# A nanobody against a WXG100 family protein

The target is a WXG100 family type VII secretion target from Bacillota.

Target sequence: MSFYIKVDHSKFDATASEIESYITKFKKNMSSADKEVTSLRSSWDGNDYNQFQNQWQKVSGADSTSQQMIKSLENYAKFLRYSSSQYKEAQTKAVNKANSL

Starting nanobody, numbered sequentially: EVQLVESGGGTVQPGGSLRLSCEVSGTTISGLFMGWDRQAPGKQRELVATIFSDGITFYADSVKGRFAISRDKDKNTVYLEMNNLKPEDTAVYYCDVLAERGDELVRLGSWGQGTQVTVSS

All structures and binding outcomes here are computed, and none has been checked by experiment.

## CDR2 and CDR3 beside the target's helix

The binder's F52, in CDR2, rests against the target's N75, Y76 and F79. Could the swap F52V cost the binder some of its grip? Yes, the predicted grip loosens, and the mutant finds no reliable placement. In this starting design, the broad ring may supply contact that valine cannot.

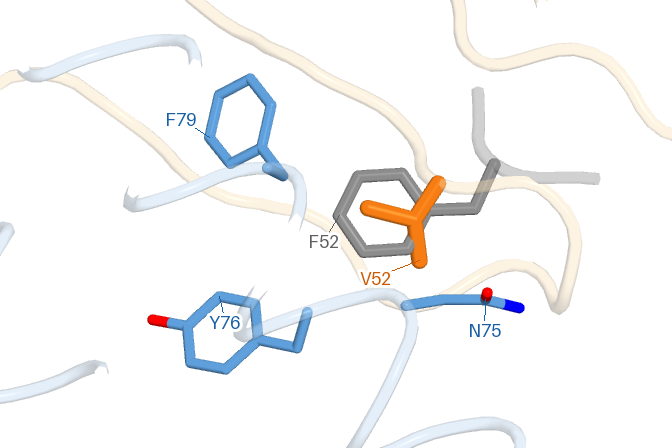
F52V beside target N75, Y76 and F79, with the old side chain gray, the new one orange and the target's residues blue. In every panel, a dashed line is a polar contact in that particular model; the discussion ignores those that don't recur across predictions.

In CDR3, E100 forms salt bridges with target K71 and K78, G102 grazes K78, and L105 lies against K78, F79 and Y82. Up, down or flat: predicted binding after E100D, G102E and L105Y? Down, with no trustworthy pose. Aspartate may reach the lysines poorly, or tyrosine may crowd the helix.

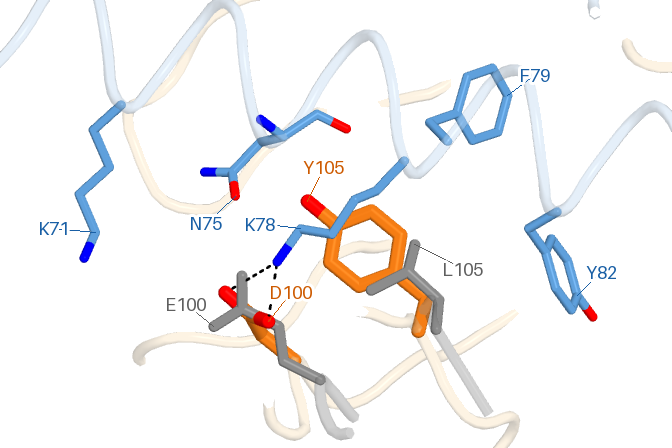
L105Y and E100D near target K71, K78, F79 and Y82.

The next mutant combines I56P, L105I and R107N. Besides L105's helix contacts, I56 brushes target S72 and R107 brushes Y82. What's the likely effect? Likely a loss in binding. The docking is uncertain, so the cause is too, though proline could distort CDR2.

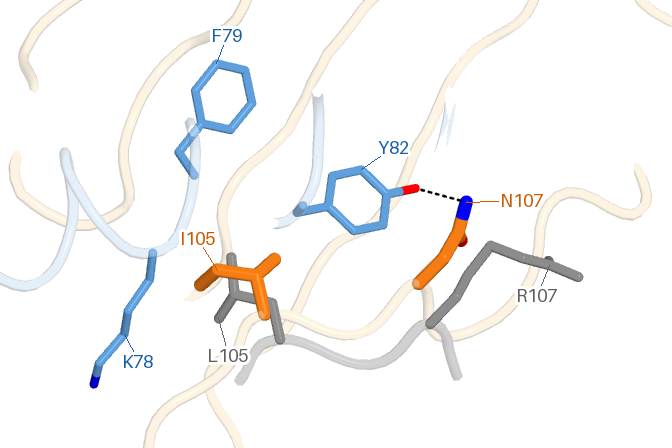
L105I and R107N near target K78, F79 and Y82.

The binder's L98 leans on target Y82, the ring that L105 also touches. How do F52V, L98I and L105N together affect the thermodynamic favourability of binding? It is predicted to go down, and no clear pose emerges. F52V already hurts alone, so this says little about the other swaps.

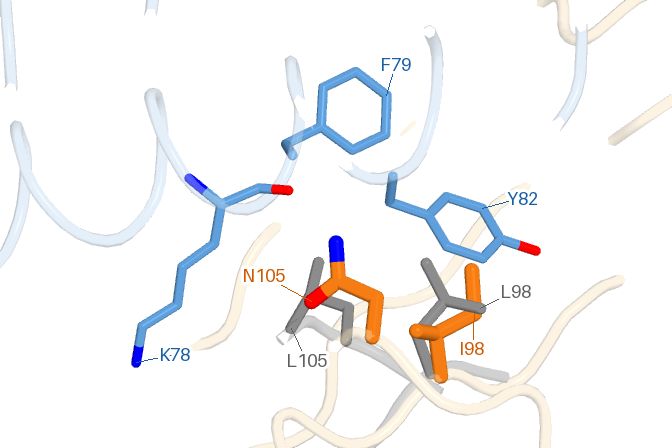
L105N and L98I, laid onto the earlier pose, near target K78, F79 and Y82.

D54, in CDR2, hydrogen-bonds to target S72 and N75. Can the D54E mutant out-bind the incumbent, the best design so far? No, they tie in the prediction. Glutamate keeps both bonds, suggesting room for either length of acid. The starting design remains the incumbent.

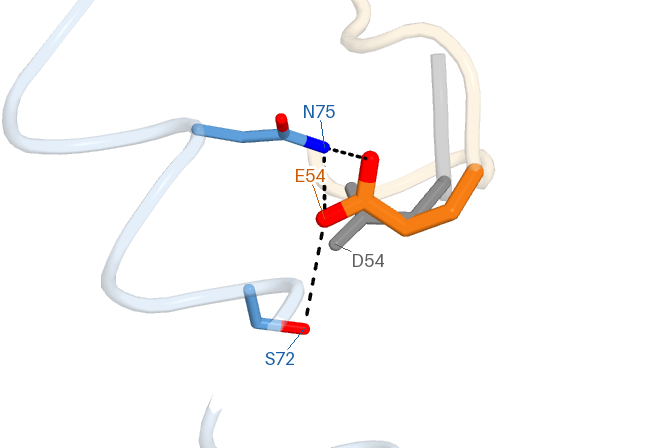
D54E beside target S72 and N75.

## Across the three binding loops

In CDR2, T57 has no lasting target contact and F58 touches target F79, while D96 in CDR3 skims Y82. Could T57E, F58L and D96G cost the binder some grip? No, the predicted grip tightens, and all three carry forward.

E57 pairs its backbone with target M1 and F3 and hydrogen-bonds to S2. L58 nestles among F3, I5, Y76 and F79, while G96 makes no stable contact. Elsewhere, binder Q44, L98 and R107 gain contacts with Y87, F79 and Y82, respectively. Engaging the target's N-terminal strand alongside its helix plausibly explains the gain, though no single swap can claim it.

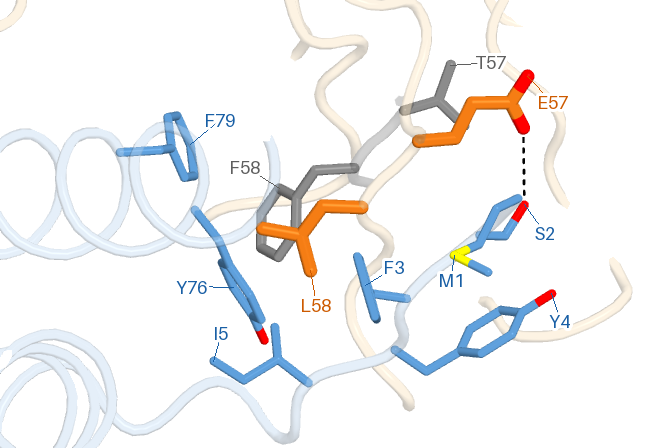
F58L and T57E beside target M1 to I5, Y76 and F79.

F33, in CDR1, sits against target N75. Up, down or flat: computed binding after F33A? Sharply down, with no dependable pose. Since this swap comes alone, the ring appears important, either for covering the helix or for supporting the neighbouring binder loops.

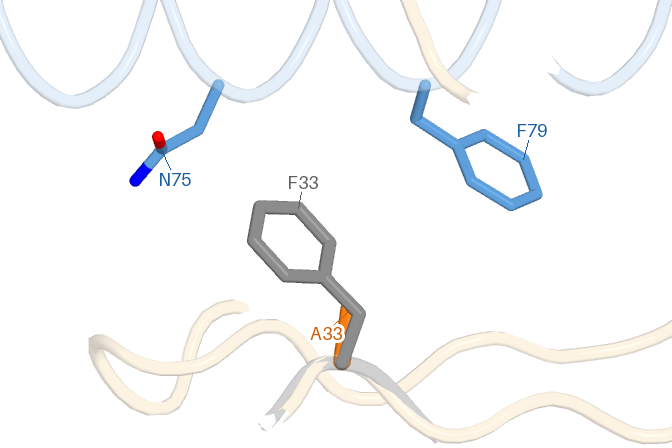
F33A, laid onto the earlier pose, near target N75 and F79.

E57 now holds the target's strand, L105 meets K78, F79 and Y82, and R107 rests on Y82. What's the likely effect of E57S, L105D and R107K? Likely a large loss in binding, and the mutant cannot be placed with confidence. One suspect is aspartate's charge, which is costly to bury against aromatic rings.

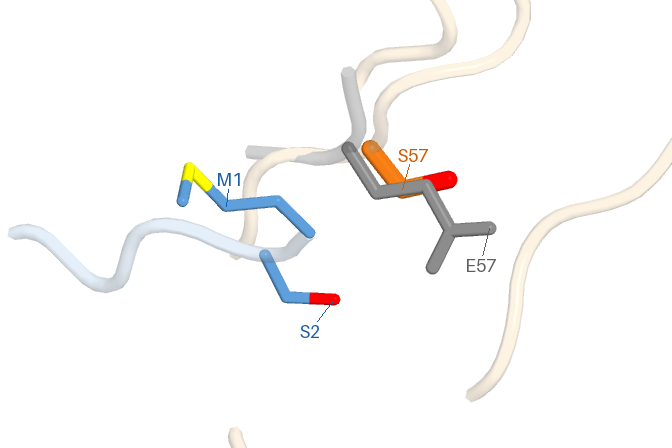
E57S, laid onto the earlier pose, near target M1 and S2.

F33G, L58V and L105Y alter the binder's contacts with target N75, with the cluster around F3, and with K78, F79 and Y82, respectively. How is the favourability of binding affected? It is predicted to fall steeply, leaving no credible pose. Given the alanine result, losing the F33 ring could be enough.

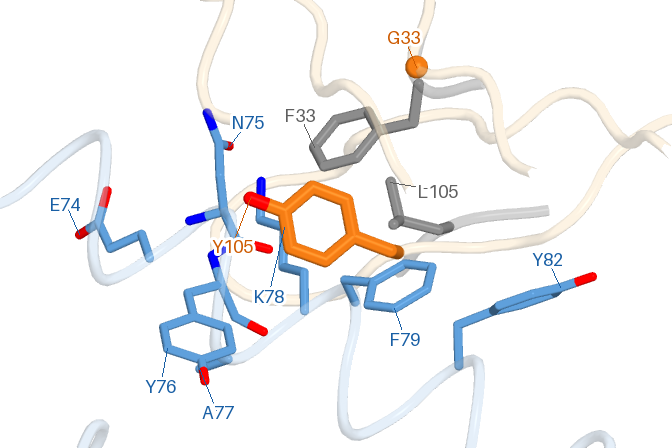
L105Y and F33G, laid onto the earlier pose, near target N75, K78, F79 and Y82.

D54 still bonds to target S72 and N75, G96 has no steady partner, and L98 touches F79 and Y82. Can a mutant with D54E, G96D and L98I out-bind the incumbent? Yes, it is predicted to, and it becomes the new incumbent.

E54 and I98 keep their predecessors' partners, while the restored D96 lies against Y82 and hydrogen-bonds to it. A carboxylate suits a tyrosine hydroxyl, so this bond may contribute, but the swaps are not separated here.

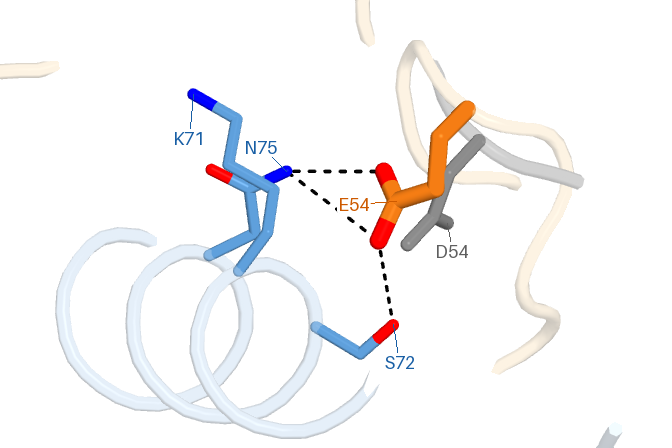
D54E near target K71, S72 and N75.

F52 covers target N75, Y76 and F79, L58 sits between strand and helix, and D96 bonds to Y82. Could F52Y, L58R and D96S cost the binder some grip? Yes, the modelled grip loosens greatly, and the docking becomes unreliable. Arginine would bring a long, charged side chain into a hydrophobic cluster, though the other swaps may share the blame.

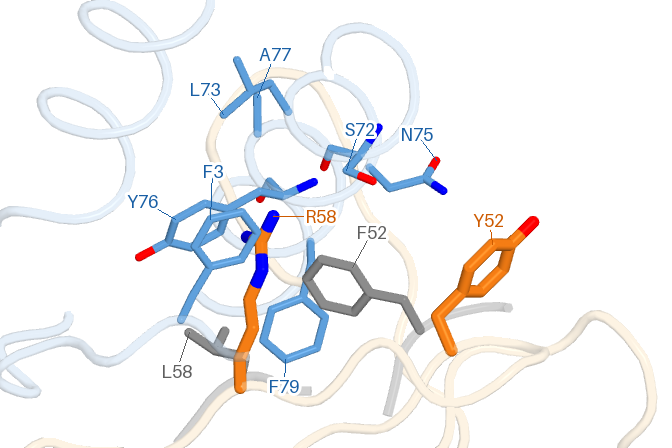
L58R and F52Y, laid onto the earlier pose, near target F3, N75, Y76 and F79.

## CDR2 and the flank of CDR3

The binder's Y59 pairs its backbone with target F3 and I5 and touches S2 and Y4. F52 and R107 still rest on the helix. Up, down or flat: predicted binding after F52P, Y59M and R107K? Flat, so the incumbent stays.

M59 keeps the backbone pairing and Y4, K107 keeps Y82, and P52 touches only N75. Binder E54 trades its bonds to S72 and N75 for one involving the backbone at N75, E57 loses M1, and Q44 gains a bond to Y87. With the strand engaged, the F52 ring may matter less than it did at first.

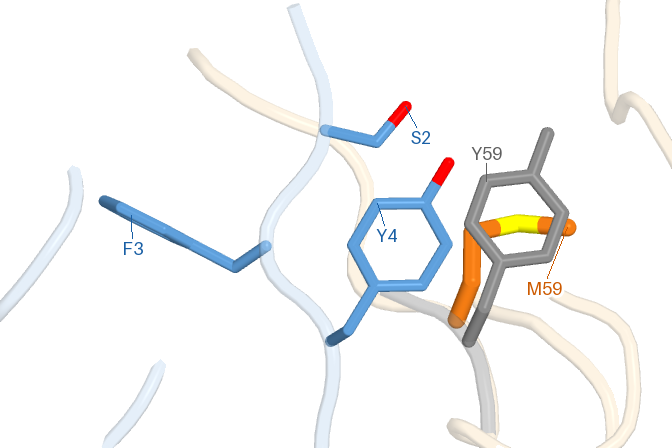
Y59M beside target S2, F3 and Y4.

I56 now lies against target M1 and F3, L58 against F3, I5, Y76 and F79, and V106 just reaches Y82. What's the likely effect of I56L, L58W and V106L? Likely a loss in binding.

The binder shifts: W58 retains only F79, L56 loses its hold, and E57's backbone bonds to M1 and F3 disappear. L106 still only skims Y82. Tryptophan may be too bulky for the space between strand and helix.

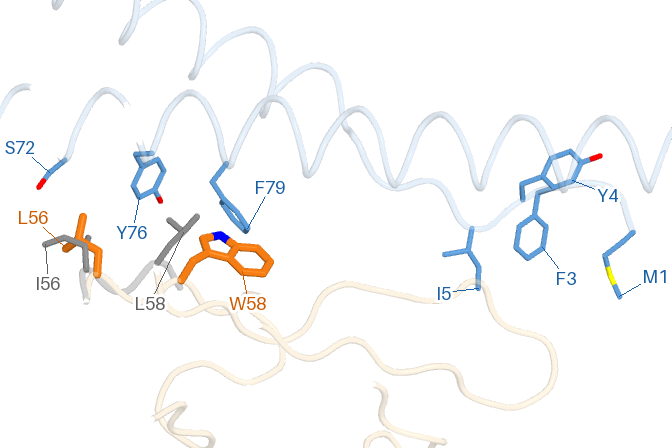
L58W and I56L near target M1, F3, I5, Y76 and F79.

D103, in CDR3, only brushes target K78. How does D103E affect the favourability of binding? It is essentially unaffected in the prediction, and the swap is not kept. Glutamate brushes K78 just as lightly, so the extra length apparently adds nothing.

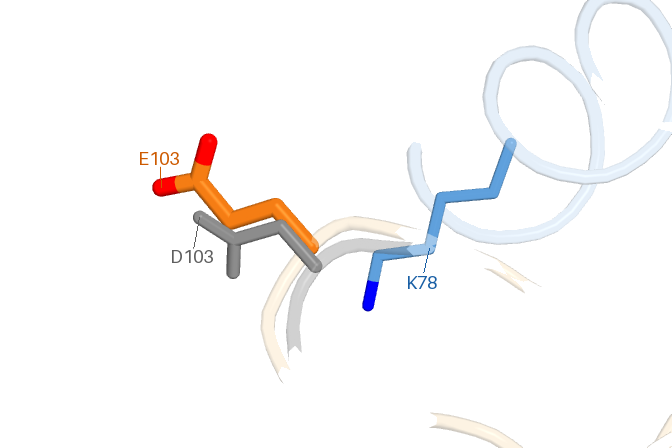
D103E near target K78.

I56 offers a purely hydrocarbon side chain to target M1 and F3. Can the I56T mutant out-bind the incumbent? Yes, by prediction it can, and the swap is kept.

T56 gives up M1 but keeps F3, and it touches and hydrogen-bonds to S72. Meanwhile, binder E54 releases S72 and Y59 loses S2. Threonine probably suits this mixed surface, having a methyl for the ring and a hydroxyl for the serine.

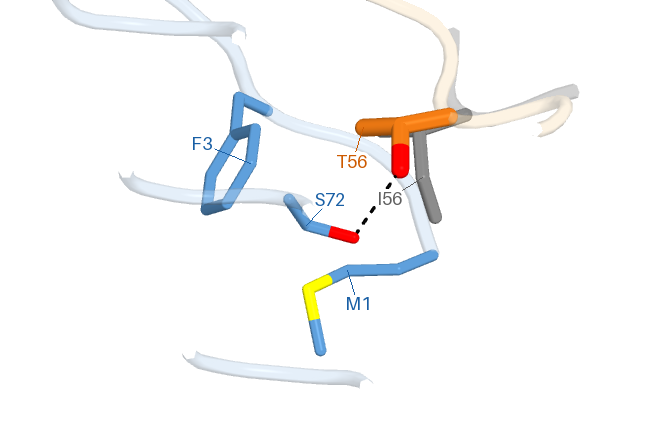
I56T beside target M1, F3 and S72.

E57 and Y59 pair with the target's strand, and I98 touches F79 and Y82. Could E57S, Y59W and I98V cost the binder some grip? No, the predicted grip stays about as before, and the incumbent stands.

S57 and W59 preserve the pairing, which uses backbone atoms and so can plausibly tolerate different side chains. S57 adds a bond to S2, W59 keeps Y4, and the shorter V98 loses F79. This tolerance of E57S, like that of R107K, makes L105D the likelier culprit in their earlier shared mutant.

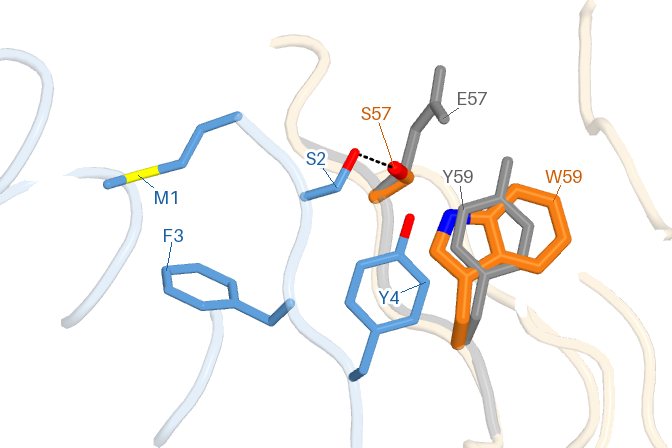
Y59W and E57S beside target M1 to Y4.

L58 fills the cluster of target F3, I5, Y76 and F79, Y59 pairs with the strand, and V106 grazes Y82. Up, down or flat: computed binding after L58E, Y59L and V106Y? Far down.

E58 hydrogen-bonds to Y76 but loses the other three partners. L59 loses the backbone pairing and scarcely reaches Y4, and Y106 remains peripheral. Binder T56 also leaves F3 and S72 for Y76. A charge in the hydrophobic cluster may be dislodging the strand.

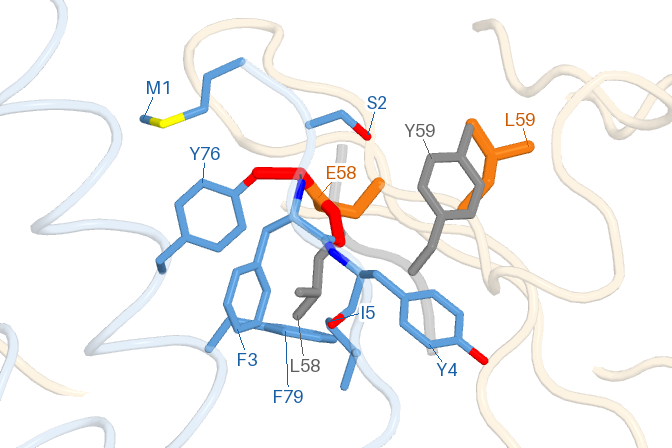
L58E and Y59L near target M1 to I5, Y76 and F79.

E54 bonds to target N75, I98 touches F79 and Y82, and R107 rests on Y82. What's the likely effect of E54N, I98L and R107L? Likely a large loss in binding.

N54 bonds to both S72 and N75, and L98 keeps both rings, but L107 hardly reaches Y82. Binder D96 loses its bond to Y82, F33 loses F79, and L47 loses F12. Removing arginine may unsettle the area around Y82, though the contacts do not fully explain so large a drop.

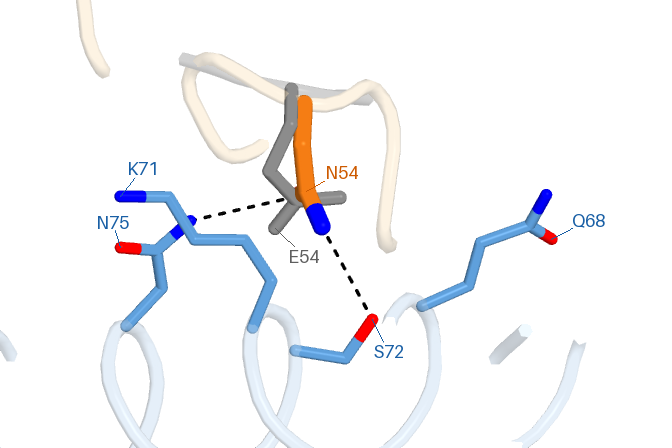
E54N near target K71, S72 and N75.

## The whole interface

The best design carries D54E, I56T, T57E, F58L and L98I. It is predicted to bind far better than the start, with moderate confidence in its modelled interface.

Final sequence: EVQLVESGGGTVQPGGSLRLSCEVSGTTISGLFMGWDRQAPGKQRELVATIFSEGTELYADSVKGRFAISRDKDKNTVYLEMNNLKPEDTAVYYCDVIAERGDELVRLGSWGQGTQVTVSS

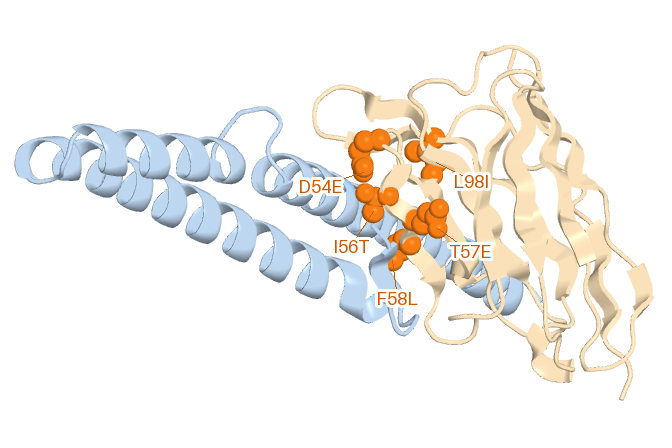
The final complex, with the target pale blue, the binder pale orange and side chains that differ from the start as orange spheres.

The predictions favor a binder that holds the target's N-terminal strand and helix together. Binder positions 57 and 59 pair with the strand through their backbones and accept several side chains. Between them, leucine at 58 joins target F3, I5, Y76 and F79, while threonine at 56 links F3 to S72.

Along the helix, the predictions favor phenylalanine at binder position 33, an acid at 54 for N75, and aliphatic side chains at 98 and 105 against F79 and Y82. The best design also keeps F52 on the helix, E100 paired with target K78, and D96 and a long basic residue at 107 around Y82.

Avoid stripping the ring from position 33. On the less direct evidence of combined swaps, also avoid charge or great bulk at 58, replacing L105, and removing both the acid at 54 and the base at 107.